Minibinder variants against an Aha1-like domain protein

The target was the Activator of Hsp90 ATPase homologue 1/2-like C-terminal domain-containing protein from Pseudomonadota.

Target sequence: MSLPNYTRALTVAASPEEVFSALTEGFEHWWTKPSGPISEVGDLAKFTFPPGRSYWTFEAVAMEPSRRVELVCVDALHLHEGQPAEIELEWLKTRLVWQIEAVGRGSGIRFEHRGLRPDLLCYEVCEAGWDMFFVSSLKAFLNTGTGHPHRAPDAEPA

Starting binder sequence: GFWRDQIEALLRRIAALSPEDLAEFREYLASNYGLTIQDLRDAAASESDAVQKAAHETFFPKLMYFKIKQKAKRRRRQQ

This is the structural model for those sequences.
């Protein structure tokens, strides 16, 4: 049996339309600030975690309003101090897949990172990162209006 | 709150290490930083959001560095 991709599911109070907005134009509220929004298929956005030099560029390959967002990693540089170079490109060609369904007045969200499997060197770091940003930060943002995105250390509000 | 929950998640990841890796991680923290896992537990108990956030920011990258290092080492030994 092959190793499974990273998958998680959430239930949130936000409507499917609000979830879709967070997963296209609202990344900065829960994850990190991209170079620009993802508004339609073919759009590219570069995600960074300053002051670090790592980046991932994603292309939107599916966007079904209020139901589904798919992004493919088309460029990557994952730098982790003192770590083997093999990590740098492990996200390349992997795919982020979000599926949204209405649940009562809120939503269910299913996330799969296709290609992020336990045999990658970066898996545990990336699993922990998604657990913090997707499972915890996005849920907080959608349920309360306040997420916990990455910010440069000197930019934190008091 | 959020940062206390993140510390608890980090503690669960530490608890899931094998006994051998846990012993090595404790030594890594002590020898390089003068830190203990109890320091992380104390931060969670502090009830201070700022103390909790700072503790998470201190321990998370050290655990991640350690885990990647151990995984890479095991792969080299298999060659």
């Amino acid at each position: 049996m092959s190793l499974p991709n990273y998958t998680r599911a959430l239930t949130v109070a936000a409507s499917p339309e609000e979830v879709f907005s967070a997963l296209t134009e609202g990344f900065e509220h829960w994850w990190t600030k991209p170079s620009g929004p993802i508004s339609e298929v073919g759009d590219l956005a570069k995600f960074t975690f300053p002051p670090g030099r790592s980046y991932w560029t994603f292309e939107a390959v599916a966007m079904e309003p209020s139901r589904r967002v798919e992004l493919v990693c088309v460029d990557a540089l994952h730098l982790h101090e003192g770590q083997p170079a093999e990590i740098e490109l492990e996200w390349l060609k992997t795919r982020l897949v979000w599926q949204i369904e209405a649940v009562g007045r809120g939503s269910g969200i299913r996330f799969e990172h296709r290609g992020l499997r336990p045999d990658l060197l970066c898996y545990e770091v990336c699993e922990a990162g998604w657990d913090m940003f997707f499972v915890s930060s996005l849920k907080a943002f959608l349920n309360t209006g306040t997420g916990h995105p990455h910010r440069a250390p000197d930019a934190e509000p008091a | 709150g959020f940062w206390r929950d993140q510390i608890e998640a980090l503690l669960r990841r530490i608890a899931a290490l094998s006994p051998e890796d846990l012993a090595e991680f404790r030594e890594y923290l002590a020898s390089n930083y003068g830190l203990t896992i109890q320091d992380l537990r104390d931060a969670a108990a502090s009830e201070s959001d700022a103390v909790q956030k700072a503790a998470h920011e201190t321990f998370f990258p050290k655990l991640m560095y350690f885990k990647i290092k151990q995984k890479a080492k095991r792969r080299r030994r298999q060659q």

Nothing was measured in a lab: every structure was predicted, and every effect was judged from the computed interface.

1. F60P/K67F/K71R/A72V altered binder helix 4. F60 had rested on target A128 and K67 on E124, while A72 grazed P84 and L121. Binder K71 had touched target L121, paired with E124 and hydrogen-bonded to the P118 and L120 backbone. Predicted binding was far weaker, and the start remained the parent sequence. The variant could not be placed reliably. Proline probably disrupted the helix, though its effect was not isolated.

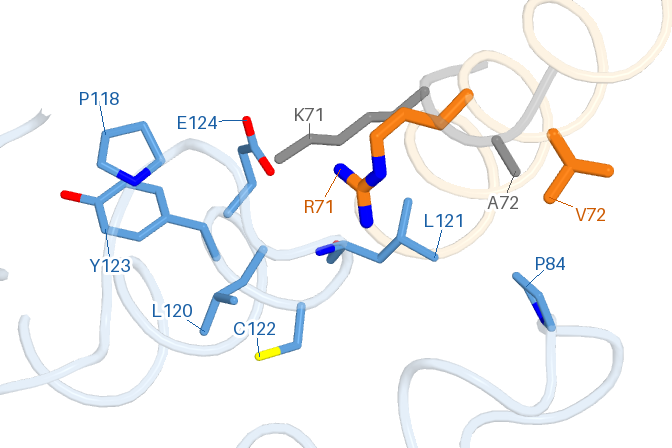
K71R/A72V overlaid on the parent pose near target P84, L121 and E124, with old side chains gray, new ones orange and target residues blue. In every panel, a dashed line is a polar contact in that particular model; the text goes by what most predictions agree on, which may be fewer bonds.

2. Y65S removed a helix 4 ring that had leaned on target Q83. The variant outperformed the start in silico and became the parent sequence. S65 made a backbone hydrogen bond to target Q83. Such a bond needs no particular side chain, so the gain may have come from relieving a ring that sat poorly among these neighbors.

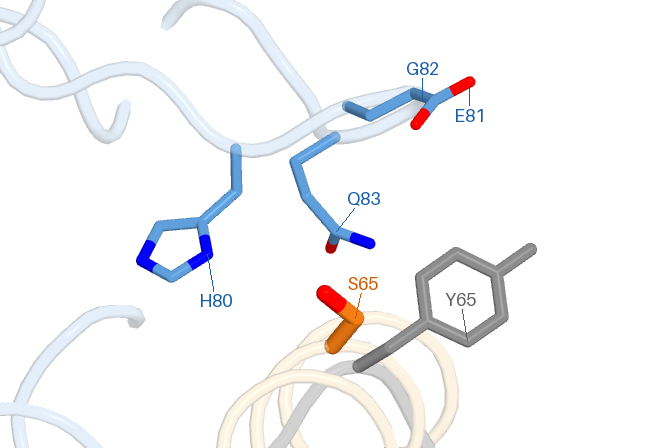
Y65S beside target H80, E81, G82 and Q83.

3. M64F/A72L enlarged two helix 4 side chains: M64 had lain against target V125 and A128, and A72 had scarcely reached P84 and L121. The pair was predicted to be helpful and was carried forward. F64 added contact with target E124, and L72 settled onto P84 and L121. Binder F60 gained target V125 as I68 lost it, and S65 hydrogen-bonded to target H80. Fuller burial of nonpolar surface was a plausible reason, with neither change separately credited.

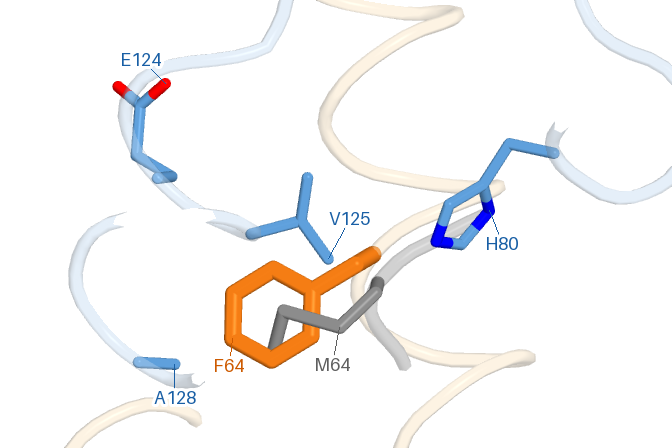
M64F with target H80, E124, V125 and A128.

4. F64L put a branched aliphatic side chain where the ring had spanned target E124, V125 and A128. It underperformed by a wide margin in silico and was dropped. L64 reached only V125, a target residue that binder F60 lost and I68 regained. In this background, with a small serine next door, leucine apparently covered too little of the target helix.

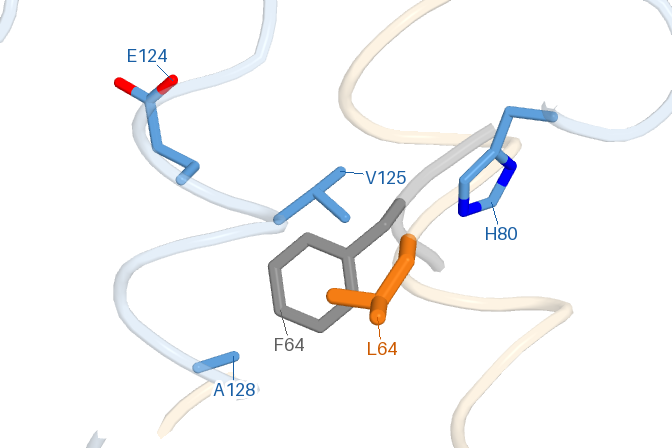
F64L facing target H80, E124, V125 and A128.

5. W3Y/H56F/F64M/S65R involved helices 1 and 4. Binder W3 and H56 had both touched target M132, F64 had covered E124, V125 and A128, and S65 had hydrogen-bonded to H80 and the E81 backbone. Predicted binding was weaker, so the parent sequence stood. F56 kept target M132, but Y3 had no stable partner and M64 lost E124. Salt bridges formed from binder R65 to target E81 and from R75 to E86, but seemingly did not repay the lost packing.

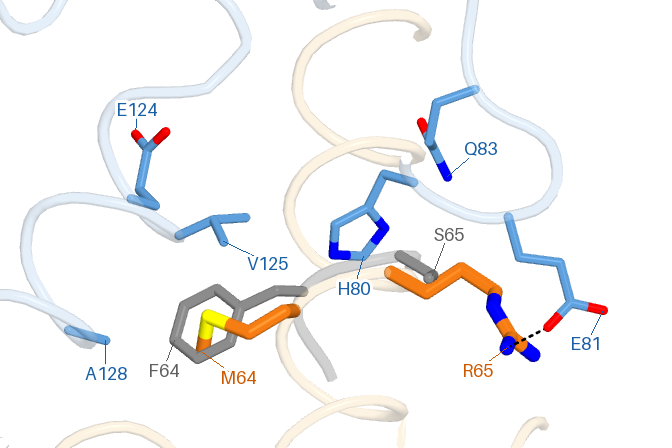
F64M/S65R among target H80, E81, Q83, E124, V125 and A128.

6. F2L/K67N/K71I/L72N changed both ends of the binder. F2, in helix 1, had nestled against target M132, S136, S137 and H148. In helix 4, K67 had met target E124, K71 had engaged P118, L120, L121 and E124, and L72 had covered P84 and L121. The set was predicted to be very harmful and was discarded. No dependable binding arrangement emerged. A polar asparagine facing nonpolar residues and the missing ring at position 2 were both reasonable suspects.

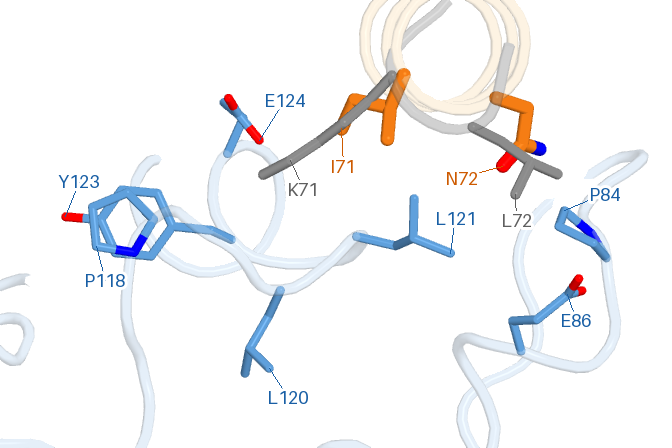
K71I/L72N overlaid on the parent pose near target P84, P118, L121 and E124.

7. H56F/P61Q/F64M/I68L ran along helix 4. H56 had contacted target M132, P61 had brushed H80 and E81, F64 had covered E124, V125 and A128, and I68 had sat against H80 and P84. This variant underperformed in silico and was not kept. F56 and M64 retained their positions' partners, while L68 shifted to target Q83 and L121. Binder S65 lost its bond to target H80, and F2 lost M132. Altered side-chain shapes may have nudged the helix, but no single cause stood out.

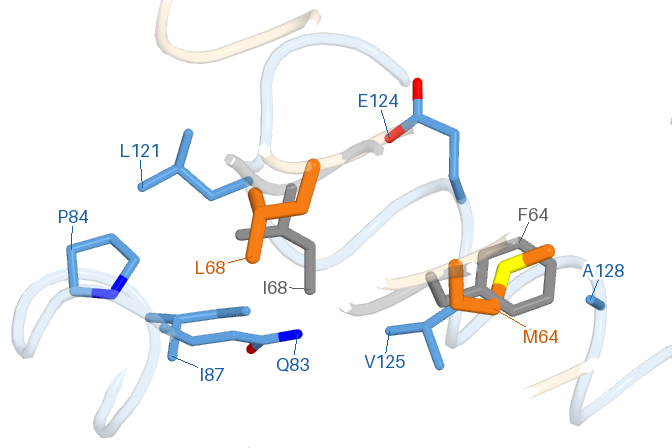
F64M/I68L with target Q83, P84, L121, V125 and A128.

8. F64L/K69R replaced the ring lying across target E124, V125 and A128, along with a helix 4 lysine that only skimmed target Q83. Predicted binding was much weaker, leaving the parent sequence unchanged. R69 stayed just as peripheral, while L64 again held only target V125. The resemblance to round 4 suggested that leucine accounted for the loss and arginine did little to offset it.

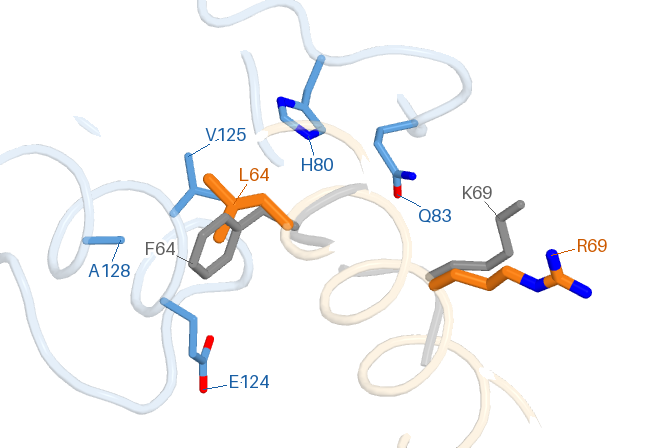
F64L/K69R near target H80, Q83, E124, V125 and A128.

9. F64H/R76Y put a polar ring at the position facing target E124, V125 and A128, and replaced a helix 4 arginine in faint contact with target E86. The pair was predicted to be strongly harmful and was set aside. The binder adopted a different pose, with H64 hydrogen-bonded to target E25 and Y76 against T144. Histidine likely suited the original nonpolar patch poorly, although the two changes were not separated.

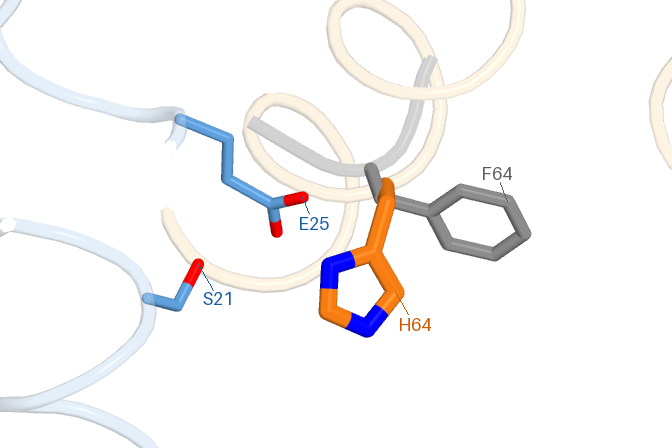
F64H beside target S21 and E25, with the parent binder overlaid on the variant's pose.

10. S65Y restored the starting tyrosine where serine had hydrogen-bonded to target H80 and the E81 backbone. It was predicted to be harmless but no improvement, so the parent sequence kept serine. Y65 hydrogen-bonded to target H78 and lay among H78, H80, Q83, I87 and V125. Meanwhile binder I68 traded target H80 for L121, and the salt bridge to target E124 passed from K71 to K67. The ring's new contacts may have roughly balanced those given up.

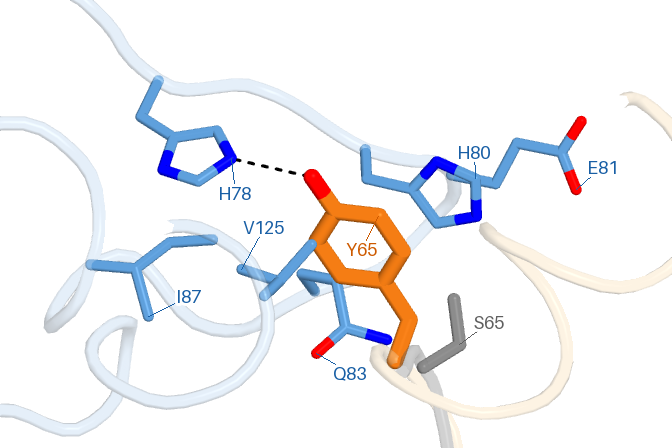
S65Y among target H78, H80, E81, Q83, I87 and V125.

11. K71S shortened the helix 4 lysine that had bonded to the backbone of target P118 and L120, touched L121 and formed a salt bridge with E124. Predicted binding was essentially unchanged, and the change was not adopted. S71 made only glancing contact with target L121, but binder K67 took over the bridge to E124. That substitute, and the modest value of polar bonds that compete with water, could explain why so well connected a residue was dispensable here.

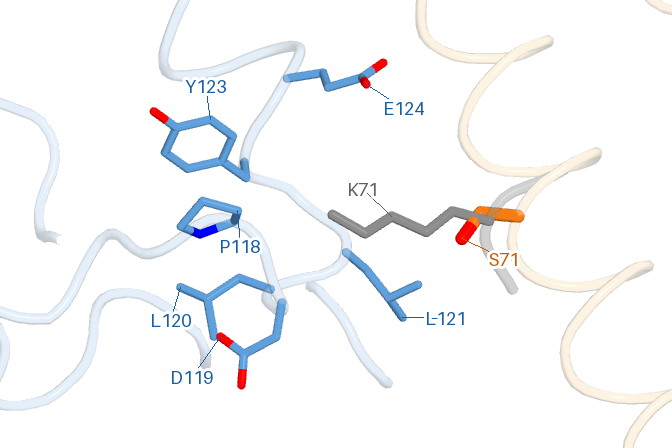
K71S with target P118, D119, L120, L121, Y123 and E124.

12. F64L/S65Y/K67V/K69R reworked the middle of helix 4. F64 had covered target E124, V125 and A128, S65 had bonded to H80 and E81, K67 had leaned on E124, and K69 had grazed Q83. The combination outperformed the parent sequence in silico and replaced it. L64 now reached target E124, V125 and A128, while Y65 contacted H78, H80, Q83 and V125, with a hydrogen bond to H78. V67 kept target E124, R69 stayed marginal, and I68 gained L121 and C122 while losing H80. Given rounds 4, 8 and 10, the changes appeared to cooperate. Perhaps leucine and the bulky tyrosine fitted together, though K67V may also have contributed.

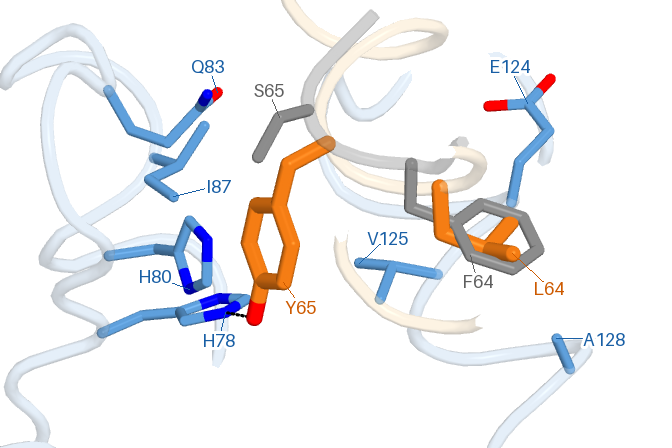
F64L/S65Y against target H78, H80, Q83, E124, V125 and A128.

13. W3S/L72N put small polar residues where W3, in helix 1, had touched target M132 and L72, in helix 4, had covered P84 and L121. The variant severely underperformed in silico and was rejected. Its position on the target was too uncertain for contacts to be read. Lost nonpolar cover was the likely cause. L72N had also featured in round 6, but neither round tested it alone.

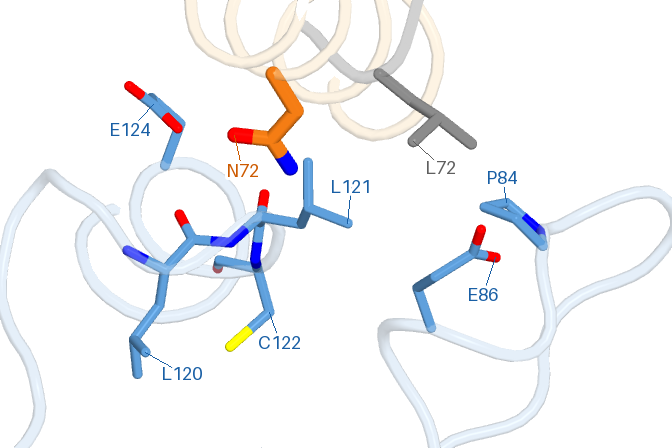
L72N overlaid on the parent pose near target P84, E86, L121 and C122.

14. F60L/P61Q/I68N/R75L spanned helix 4. F60 had rested on target V125 and A128, P61 had skimmed H80, and I68 had sat amid P84, I87, L121, C122 and V125. Binder R75 had touched target L121 and bonded to the D119 backbone. Predicted binding was far weaker, and the parent sequence was retained. No trustworthy complex was obtained. Burying an amide in the nonpolar surroundings of I68 seemed especially costly, but the other changes could have shared the blame.

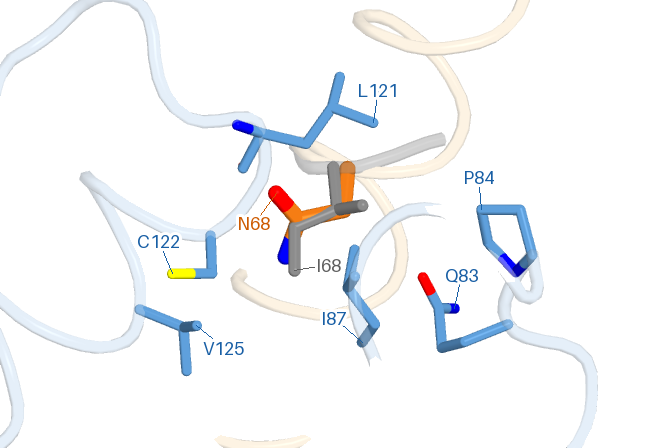
I68N overlaid on the parent pose among target P84, I87, L121, C122 and V125.

15. W3Y placed a smaller aromatic residue at the helix 1 position that had touched target M132. The change was predicted to be neutral, and tryptophan stayed. Y3 merely brushed target H148, while binder F2 picked up M132. The neighboring ring probably compensated, suggesting that tryptophan itself was not required.

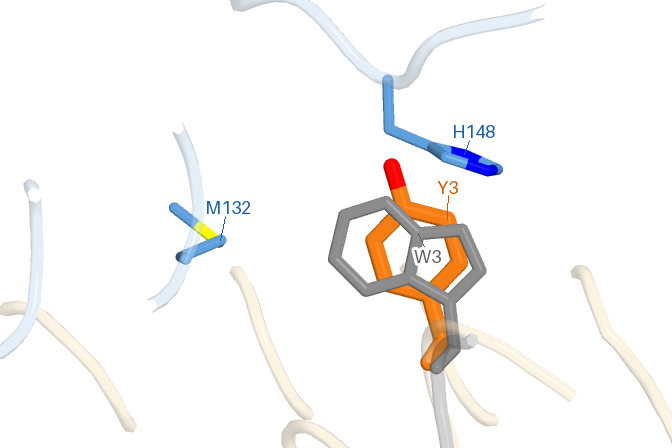
W3Y with target M132 and H148.

16. Y65A removed the helix 4 ring that had hydrogen-bonded to target H78 and also contacted H80, Q83 and V125. It was predicted to be very harmful and was not carried forward. A65 kept only the backbone hydrogen bond to target Q83. Binder L64 also lost target E124 and A128, and F60 lost V125, echoing rounds 4 and 8. Tyrosine thus appeared to support the packing of L64, whereas a small residue at 65 had sufficed beside methionine or phenylalanine.

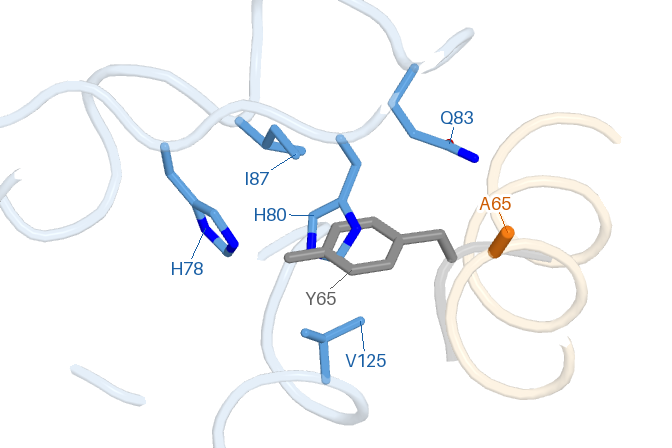
Y65A among target H78, H80, Q83, I87 and V125.

17. R13N/Y65F/R69M/K71Q removed three positive charges and a hydroxyl. R13, in helix 1, had formed salt bridges with target E127 and D131 and touched A128. In helix 4, Y65 had bonded to target H78 and Q83, R69 had grazed G82 and Q83, and K71 had engaged P118, L120, L121 and E124. The variant greatly underperformed in silico and was dropped. It lacked a credible docked position. Since K71S had been tolerated in an earlier background and R69 was peripheral, the R13 bridges or the Y65 hydroxyl seemed likelier losses. However, K67 was no longer there to stand in for K71.

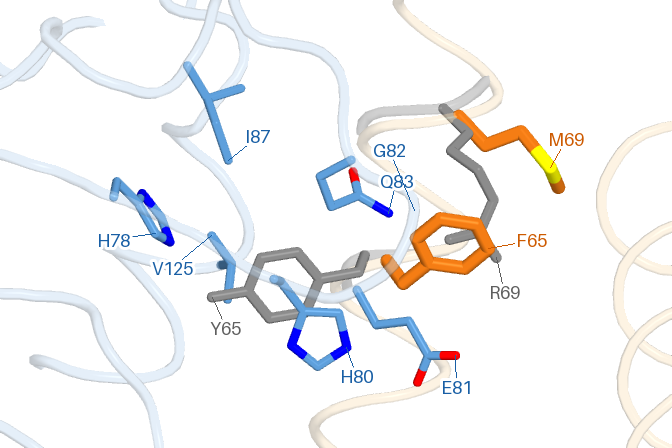
Y65F/R69M overlaid on the parent pose near target H78, H80, G82 and Q83.

The best design overall came from round 12. It differed from the start by M64L/K67V/K69R/A72L, with position 65 back at tyrosine. Its predicted binding was far stronger than that of the start, and its interface was modelled with confidence.

Final binder sequence: GFWRDQIEALLRRIAALSPEDLAEFREYLASNYGLTIQDLRDAAASESDAVQKAAHETFFPKLLYFVIRQKLKRRRRQQ

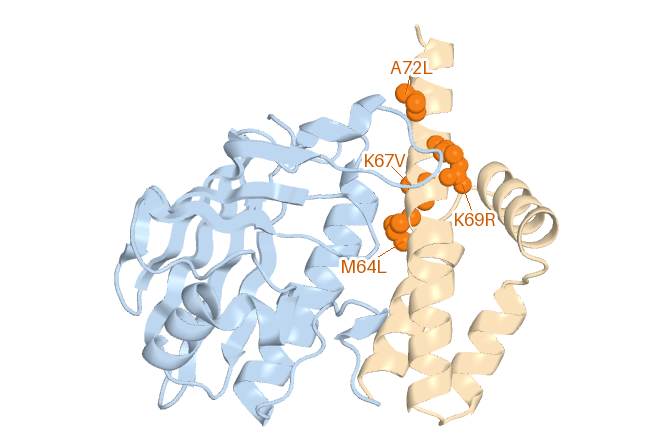
The whole final complex, with the target pale blue, the binder pale orange and the side chains that differ from the start as orange spheres.

The predictions favored a continuous nonpolar face on binder helix 4: F60 and L64 over target V125 and A128, I68 among P84, I87, L121 and C122, and L72 over P84 and L121. Binder positions 64 and 65 were best chosen together. With serine at 65, phenylalanine was much preferred to leucine at 64, and leucine fared well only when Y65 reached toward target H78 and H80. On helix 1, the favored designs kept aromatic residues at 2 and 3, near target M132 and H148, and a positive R13 facing target E127 and D131. Support for binder positions 2, 13, 60, 68 and 72 came only from contacts and combined changes.

There was room for tyrosine at binder position 3, and for serine at 71 while K67 was present. The predictions disfavored a small residue at 65 beside L64. They also went against the combinations that put proline at 60 or polar side chains at 3, 64, 68 or 72, and against the one that traded packing for extra salt bridges.